# A nanobody interface with sporulation initiation phosphotransferase F

The target is sporulation initiation phosphotransferase F, a protein of the response regulator family. The binder is a nanobody (VHH), a single antibody domain whose framework carries the loops CDR1, CDR2 and CDR3.

Target sequence: MYDTILCIDDDPIALLLCKKVITRFDFSKEIVTAQNGEEALQYFNGIKYATAAIKKKPQLIFLDLNMPVMGGWEFLDHFIERDYNQFNTIPVVVLSSTIDPQDVEKSKEYPIIIDFLSKPITIDILNYLSEKILKNK

Starting nanobody sequence: EVQLLESGGGEVQPGGSLRLSCAASGFTLSDYYMSWYRQAPGKQREWVSVIFEDDDTEYAESVKGRFTISRDNAKNTLYLQMSSLRAEDTAVYYCAKGRRRGETRPEYWGQGTLVTVKP

Co-folded model of the target and the binder:
Amino acid sequence: MYDTILCIDDDPIALLLCKKVITRFDFSKEIVTAQNGEEALQYFNGIKYATAAIKKKPQLIFLDLNMPVMGGWEFLDHFIERDYNQFNTIPVVVLSSTIDPQDVEKSKEYPIIIDFLSKPITIDILNYLSEKILKNK
Amino acid sequence: EVQLLESGGGEVQPGGSLRLSCAASGFTLSDYYMSWYRQAPGKQREWVSVIFEDDDTEYAESVKGRFTISRDNAKNTLYLQMSSLRAEDTAVYYCAKGRRRGETRPEYWGQGTLVTVKP
């Protein structure tokens, strides 16, 4: 069981479903959400500058790619830079409604991405991730 | 043929109440995520509330505690009870049919019903 995970998706219903499935499976104690990459970076900035003492460092990120304001690729490009060194080892799972071969190929350029999976998040996906992470203990 | 017909919009004073209805045809309403969205003049459409297949409900933070989503499966009708209305609640309200537990983006939309909150 994780302590804190971050779900990034511009679709509020997708975020609600993530929270419901994650809670039902007891996958994490706390679930933080962001509706675009900029909100996600602001969350990390709050931890980095101690401006949000009650915010916790996420241990896993679920990331949607297609979001307004700042999409998933732009988020990753910022997140892997030196300014986020204390966070940019957090593993990322990309969730996408369709598995676009160009996106899958591009994801290989980002070692922080540990998997590329289809939406919706399911109990089966969480079981898979739990076993994958356990194997790497 | 899927059809969604909203009604119940109108003018109301601040602090007032309205009940929106969405009559559904061409599908069984309880088999799907059903939601309300709204679009204020000059703004993007925003999510308001959802009711899931298991009758669990969720609300946008801006309406939580003031709005209640519900449905009557016998009448195949979705409702939005709005209370403590504010000027910022002025918008066209849309009923939306989701898919089953797959795709979260709405599949079908109604034509909308206008809610105007006036001083």
């Amino acid at each position: 069981m994780y302590d804190t995970i971050l779900c990034i998706d511009d679709d509020p219903i997708a975020l609600l479903l993530c929270k419901k499935v994650i809670t039902r499976f007891d996958f994490s104690k706390e679930i933080v959400t962001a509706q675009n990459g900029e909100e996600a970076l602001q969350y990390f900035n709050g931890i980095k500058y101690a401006t949000a003492a009650i915010k916790k460092k996420p241990q896993l990120i679920f990331l949607d790619l297609n979001m307004p304001v700042m999409g998933g690729w732009e988020f990753l490009d910022h997140f892997i830079e030196r300014d986020y060194n204390q966070f940019n080892t957090i593993p990322v799972v990309v969730l996408s409604s369709t598995i676009d071969p160009q996106d899958v190929e591009k994801s290989k350029e980002y070692p922080i991405i540990i998997d590329f999976l289809s939406k919706p998040i399911t109990i089966d996906i969480l079981n898979y991730l739990s076993e994958k992470i356990l194997k790497n203990k | 043929e899927v059809q969604l017909l909203e009604s119940g919009g109108g003018e109301v004073q601040p602090g007032g109440s309205l009940r929106l209805s969405c009559a559904a045809s061409g599908f069984t309403l309880s088999d799907y995520y059903m939601s309300w969205y709204r679009q204020a003049p000059g703004k993007q459409r925003e999510w308001v509330s959802v009711i899931f297949e298991d009758d669990d409900t969720e609300y946008a933070e801006s309406v939580k505690g003031r709005f209640t989503i519900s449905r009557d499966n016998a009448k195949n009708t979705l409702y939005l009870q709005m209370s403590s209305l504010r000027a910022e609640d002025t918008a066209v309200y849309y009923c939306a049919k989701g898919r089953r537990r797959g795709e979260t983006r709405p599949e079908y939309w109604g034509q909308g019903t206008l809610v105007t909150v006036k001083p």

Residues are numbered sequentially along each chain, without an antibody numbering scheme. The site on the target includes a helical face, where nonpolar P12, I13, A14, L16 and L17 are followed by basic K20 and R24. Beside it lie D9 on a strand and the loop residues D10, D11, D64, N66, S97, K119 and P120.

All structures here are models, and the effects on binding are estimates that no experiment has checked. Each mutant is made from and compared with the template, meaning the best design up to that point. The first template is the starting nanobody, which cannot be placed on the target with confidence.

## CDR3 and the neighboring loops

The CDR3 mutant E103->N is a poorer predicted binder than the template. The replacement removes a negative charge and shortens the side chain while keeping it polar. Neither design has a reliable position on the target, so contacts cannot explain the difference, and E103 stays.

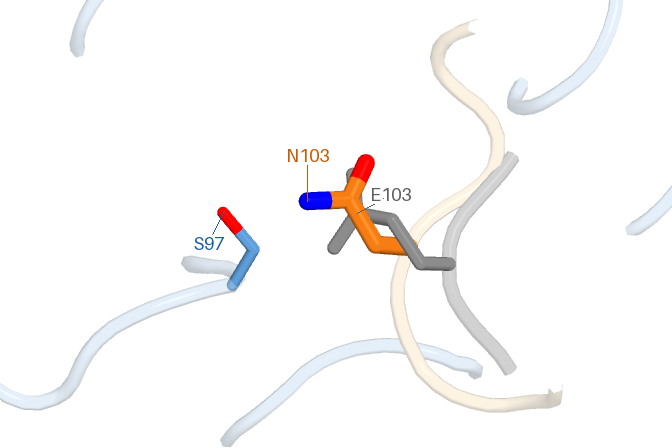
Binder replacement E103->N near target S97, with the old side chain in gray, the new one in orange and the target residue in blue. Dashes in these pictures mark polar contacts in a single prediction; the text goes by what most predictions agree on, which may be fewer bonds.

Y33->W/D56->L, which alters CDR1 and CDR2 together, is predicted to be damaging. It enlarges an aromatic ring and exchanges a carboxylate for a branched hydrocarbon. The modeled complex is uncertain both before and after, and the effects of the two replacements cannot be separated. Neither is kept.

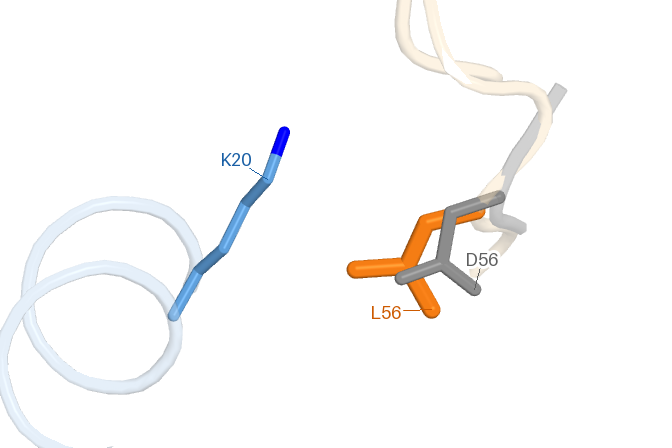
Binder replacement D56->L, shown with target K20.

G98->P, in CDR3, gives a far better predicted binder. The nanobody now takes up a defined position on the target, although P98 itself makes no consistent contact with it. Glycine allows the widest range of backbone conformations, whereas the ring of proline restricts the backbone sharply. The gain may therefore be indirect, with a stiffer loop presenting its other residues in a shape that suits the site. This mutant becomes the template.

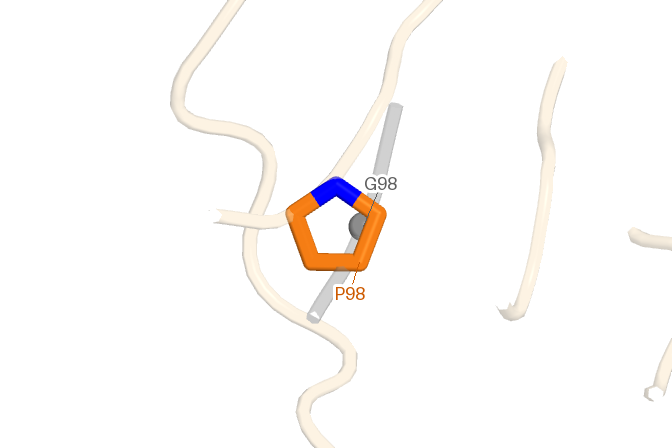
G98->P, with the earlier binder superimposed on the new pose and no target residue near enough to draw.

E103->M is predicted to be advantageous. Binder E103 only grazes target S97, while M103 rests against target K119, and the adjacent binder residue T104 gains a contact with target L17. Although lysine ends in a positive charge, its hydrocarbon stem can pack with a flexible nonpolar side chain such as methionine. Improved packing is a likelier explanation than loss of charge alone, since neutral asparagine is unfavorable here, albeit in a design lacking P98. M103 joins P98 in the template.

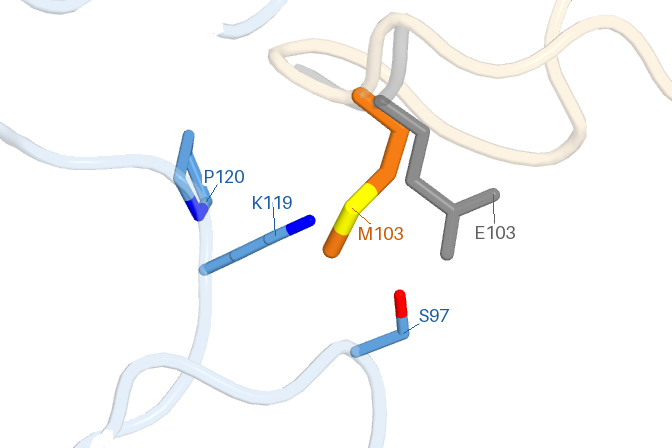
Binder replacement E103->M among target S97, K119 and P120.

## The helical face and the adjoining loops

Made alone, Y33->W yields a far poorer predicted binder. In the template, Y33 of CDR1 lies against target L17, but with tryptophan the nanobody no longer has a dependable placement. Both side chains can pack with leucine, so the likely difficulty is fitting the larger indole into the available space. This suggests that W33 also contributes to the earlier result for Y33->W/D56->L, though it says nothing about L56.

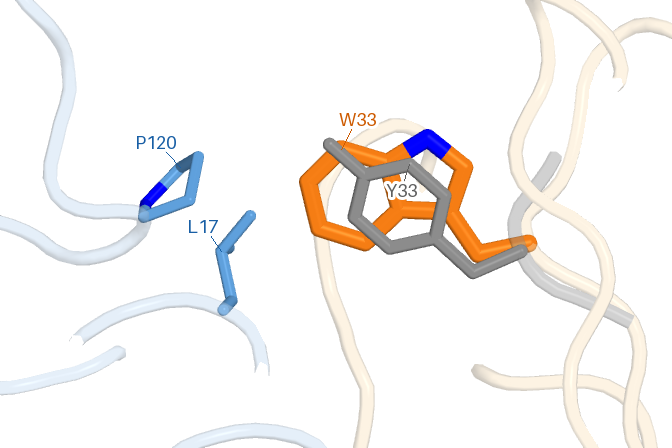
Binder replacement Y33->W beside target L17 and P120.

The CDR2 replacement F52->Y is predicted to be severely damaging. Binder F52 lies across I13, L17 and K20, which occupy successive turns of the target helix, and the mutant cannot be positioned reliably. Tyrosine differs only by a hydroxyl group. A plausible reading is that this largely nonpolar patch offers the hydroxyl neither room nor a hydrogen-bond partner. The template retains F52.

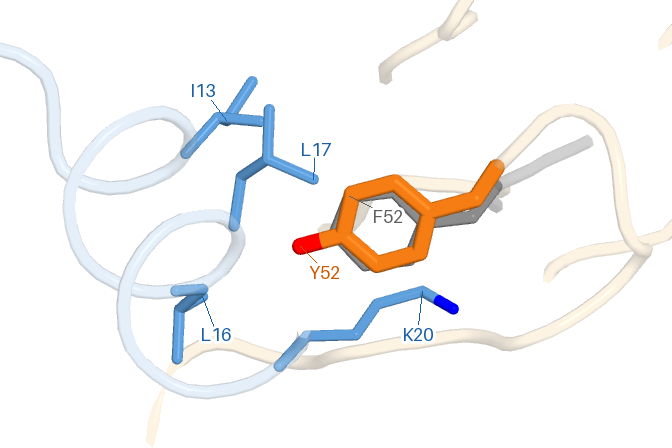
Binder replacement F52->Y with target I13, L16, L17 and K20.

A much poorer predicted binder results from F52->I/G102->V, a pair of replacements in CDR2 and CDR3. In the template, F52 covers target I13, L17 and K20, while G102 just brushes target L17 and P120. The mutant's arrangement is too uncertain to assign contacts. Isoleucine is hydrophobic but lacks the reach and flat face of a phenyl ring, and valine restricts a backbone that glycine leaves free. Either change could be responsible, and both are discarded.

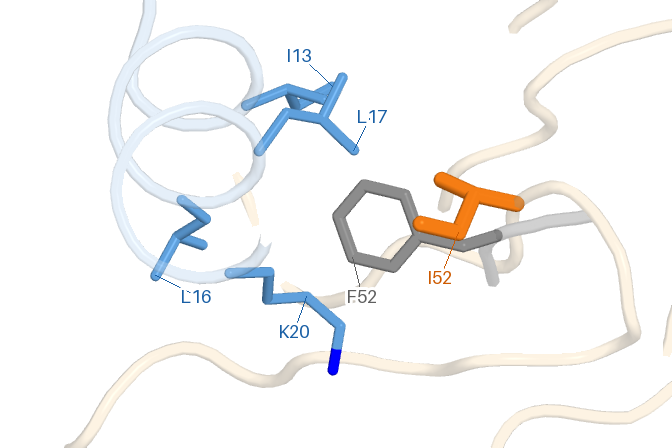
Binder replacement F52->I, drawn with target I13, L16, L17 and K20.

M103->Y/T104->S, at adjacent CDR3 positions, is predicted to be highly damaging. Binder M103 contacts target K119, and T104 hydrogen-bonds to target D11 while fitting against I13, A14 and L17. With both replaced, no trustworthy binding geometry emerges. Serine keeps the hydroxyl of threonine but lacks the methyl group that probably supplies much of this packing, and tyrosine puts a rigid ring in place of a flexible chain. The mutant does not show which matters more, and the template is unchanged.

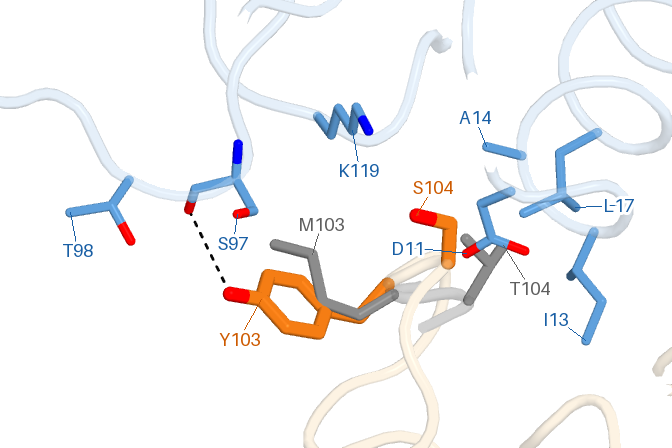
Binder replacements M103->Y/T104->S with target D11, I13, A14, L17, S97, T98 and K119.

Y33->H/D55->G, spanning CDR1 and CDR2, is a better predicted binder. H33 preserves the contact that tyrosine makes with target L17, and position 55 has no lasting target contact as either aspartate or glycine. Elsewhere, binder F52 extends its packing to target L16, and M103 now also reaches target S97. The smaller ring at 33 may let the surfaces settle closer, which would agree with the poor result for tryptophan. Alternatively, glycine may relax the CDR2 loop or ease repulsion within its run of acidic residues. Neither replacement is isolated, and both pass into the template alongside P98 and M103.

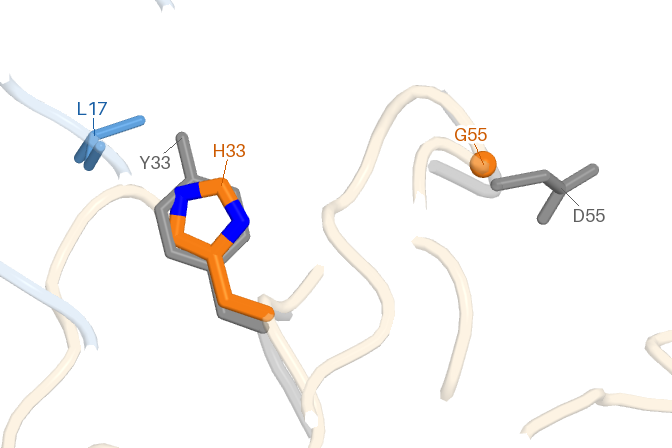
Binder replacements Y33->H/D55->G, shown with target L17.

F52->R is predicted to be very damaging. Where binder F52 meets target I13, L16, L17 and K20, arginine retains only L17. Binder D54 also loses its salt bridges to target K20 and R24, and D56 loses its bridge to K20. New interactions do not compensate: binder E58 packs and pairs with target K20, and R105 hydrogen-bonds to the backbone of target N66. A positive side chain near the basic end of the helix probably disturbs charge pairing in addition to removing the ring. Every mutant so far that lacks F52 fares badly, which points to a specific fit for phenylalanine.

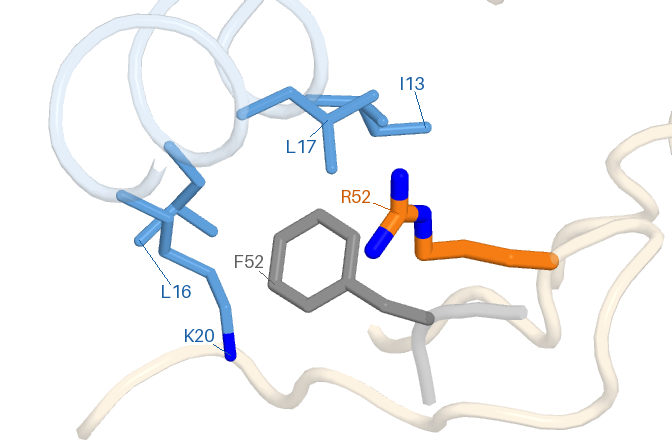
Binder replacement F52->R alongside target I13, L16, L17 and K20.

## Positions along CDR3 and CDR1

With G102->L, the nanobody is a poorer predicted binder. Binder G102 makes only glancing contact with target L17 and P120, whereas leucine sits against P120. The added packing does not explain the decline. The loop may need the small size or backbone freedom of glycine, an inference that is also compatible with the earlier mutant containing V102. The template keeps G102.

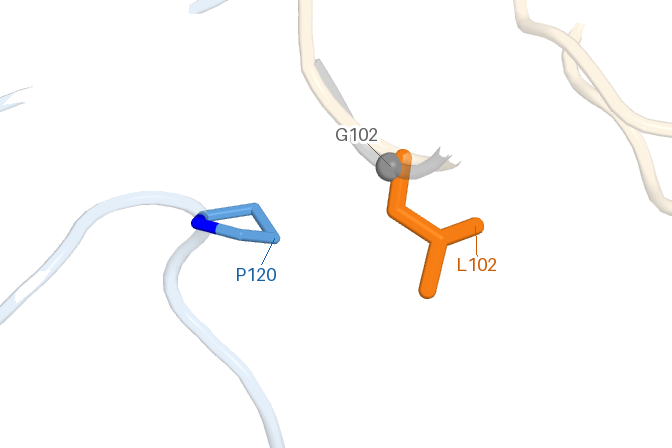
Binder replacement G102->L next to target P120.

S30->G in CDR1 is predicted to be tolerated, with about the same outcome as the template. Neither serine nor glycine engages the target consistently, so removing the small polar side chain costs no evident interaction. As it offers no clear gain, the replacement is not carried forward.

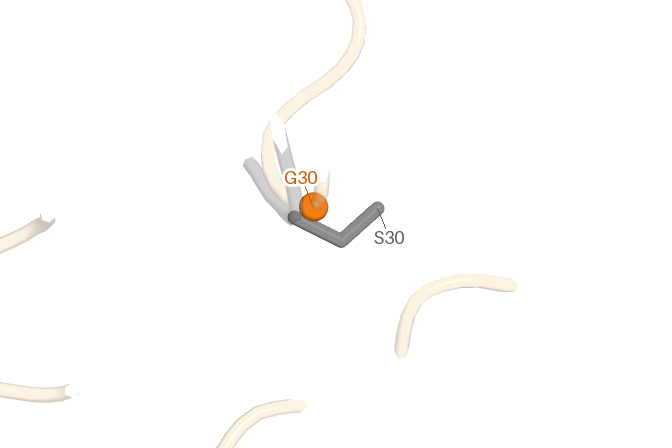
Binder replacement S30->G, with no target residue close enough to show.

The CDR3 mutant R101->P is a comparable predicted binder to the template. Position 101 has no stable target contact before or after, which suggests that its positive charge is dispensable and that the loop can accommodate proline here. The contrast with G98->P indicates that the value of a backbone restraint depends on its position and context. R101 remains.

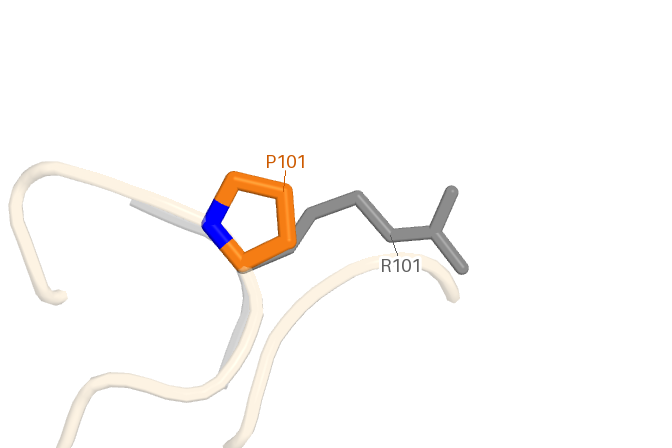
Binder replacement R101->P, with no target residue within drawing distance.

Predicted binding is essentially unchanged by M103->H. Methionine lies against target S97 and K119, while histidine contacts target P120 instead. Aromatic rings often pack well on proline, and the new contact may offset those given up. Position 103 thus appears to have more than one way of meeting these target loops, but the template keeps methionine.

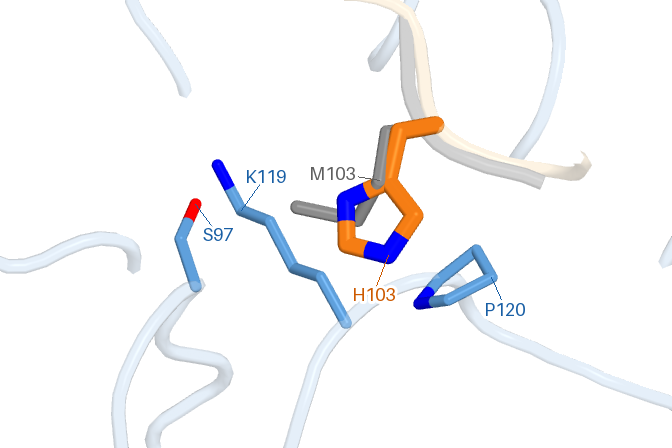
Binder replacement M103->H with target S97, K119 and P120.

## CDR2 and its framework and CDR3 neighbors

E58->D, in CDR2, is predicted to be neutral. Both glutamate and aspartate touch target L16, so shortening the side chain by a methylene group preserves the contact as well as the charge. Exact reach seems to matter little here, and E58 is left in place.

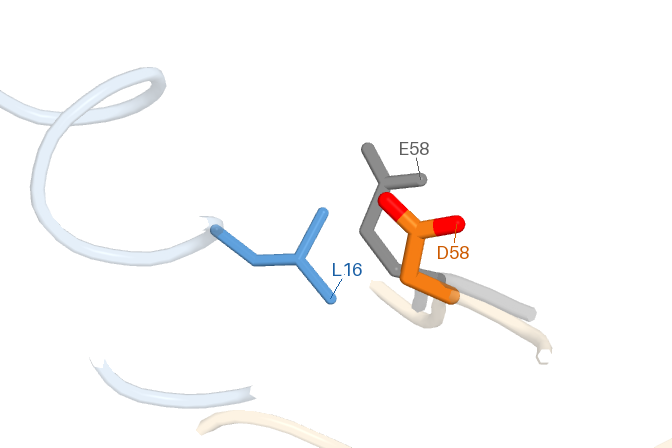
Binder replacement E58->D beside target L16.

V50->I makes a far poorer predicted binder. This CDR2 position contacts target I13 with either side chain, but its neighbors are affected. Binder F52 and framework residue Y37 both lose contact with I13, and framework residue W47 loses target P12. The extra carbon probably acts as a wedge in a closely fitted cluster, holding the aromatic side chains away from the helix. A chemically conservative replacement can thus keep its own contact while disrupting those around it. V50 is retained.

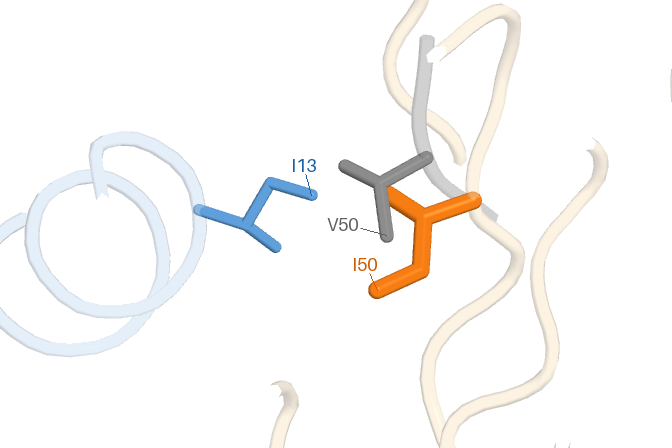
Binder replacement V50->I at target I13.

E53->D/E107->A, in CDR2 and CDR3, is predicted to be tolerated, without a clear gain or loss. One replacement shortens an acidic side chain and the other removes a charge, but neither position holds a persistent target contact in either design. These glutamates appear to contribute little to recognition, and the template stays as it is.

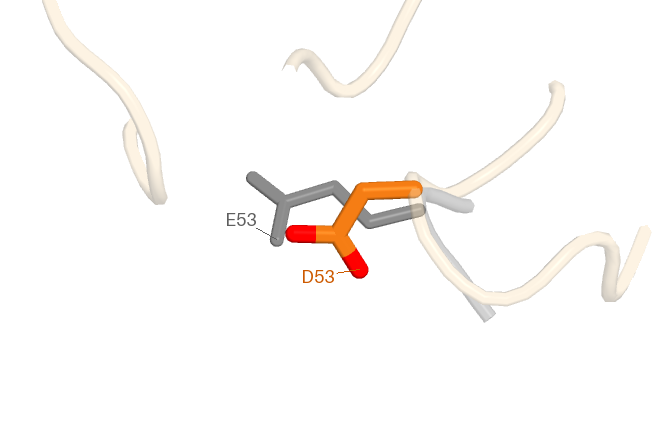
Binder replacement E53->D, with no target residue near enough to appear.

The combination D56->R/M103->F is predicted to be strongly damaging. Binder D56 lies against target K20 and forms a salt bridge with it, whereas R56 finds no regular partner. In CDR3, F103 keeps the contact with target S97 but not with K119. Binder E58 takes up packing and charge pairing with K20, yet F52 loses target L16 and K20, and Y37 loses I13. Charge reversal next to K20 is a plausible cause, although the rigid ring at 103 may also shift the interface, and the two effects are not separated. Neither replacement is adopted.

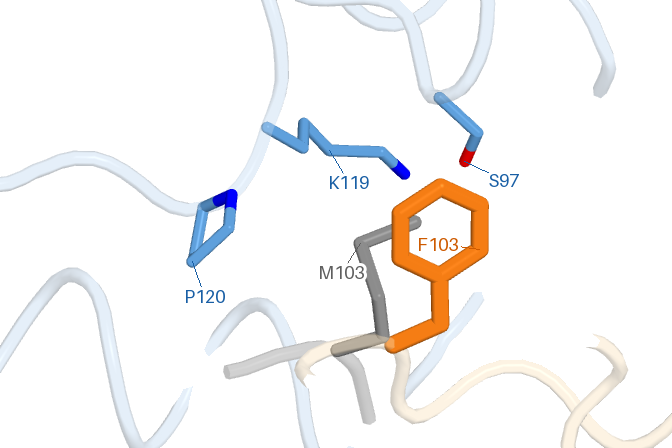
Binder replacement M103->F among target S97, K119 and P120.

## The assembled interface

The best design overall carries Y33->H/D55->G/G98->P/E103->M. It is a far better predicted binder than the starting nanobody, and its interface is modeled with confidence.

Final nanobody sequence: EVQLLESGGGEVQPGGSLRLSCAASGFTLSDYHMSWYRQAPGKQREWVSVIFEDGDTEYAESVKGRFTISRDNAKNTLYLQMSSLRAEDTAVYYCAKPRRRGMTRPEYWGQGTLVTVKP

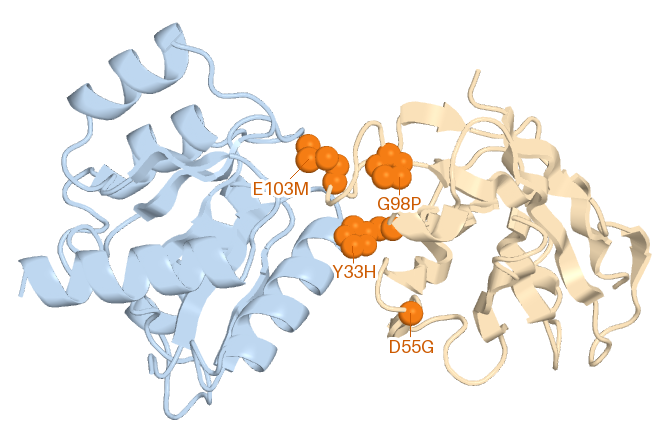
The whole final complex, with the target in pale blue, the binder in pale orange and the side chains that differ from the start as orange spheres.

The predictions favor a closely fitted, largely nonpolar surface against the target helix. Binder Y37, W47, V50 and F52 gather around target I13, with W47 also covering P12 and L16, and F52 extending to L16, L17 and K20. Valine at 50 and phenylalanine at 52 are preferred over the alternatives tried. A modest ring at 33, histidine in the final design, meets target L17, and either acidic side chain at 58 serves against L16.

Complementary charges flank this patch in the model. Binder D54 pairs with target K20 and R24, and D56 with K20. Binder R105 forms salt bridges with target D9, D10 and D64 and a backbone hydrogen bond to D11, despite lying near the like charge of K119. The roles of D54 and R105, like those of Y37 and W47, rest on modeled contacts alone, since none is replaced. Binder T104 links the polar and nonpolar regions, hydrogen-bonding to target D11 and the backbone of A14 while packing against I13, A14 and L17.

Elsewhere in CDR3, the predictions favor proline at 98, glycine at 102, and methionine or histidine at 103, while binder positions 30, 53, 101 and 107 accept the replacements tried. They argue against extra bulk at 33, 50 or 102 and against a hydroxyl or positive charge at 52. Less certainly, because the evidence comes from paired replacements, they also favor keeping an acid at 56 and threonine at 104, and avoiding phenylalanine or tyrosine at 103.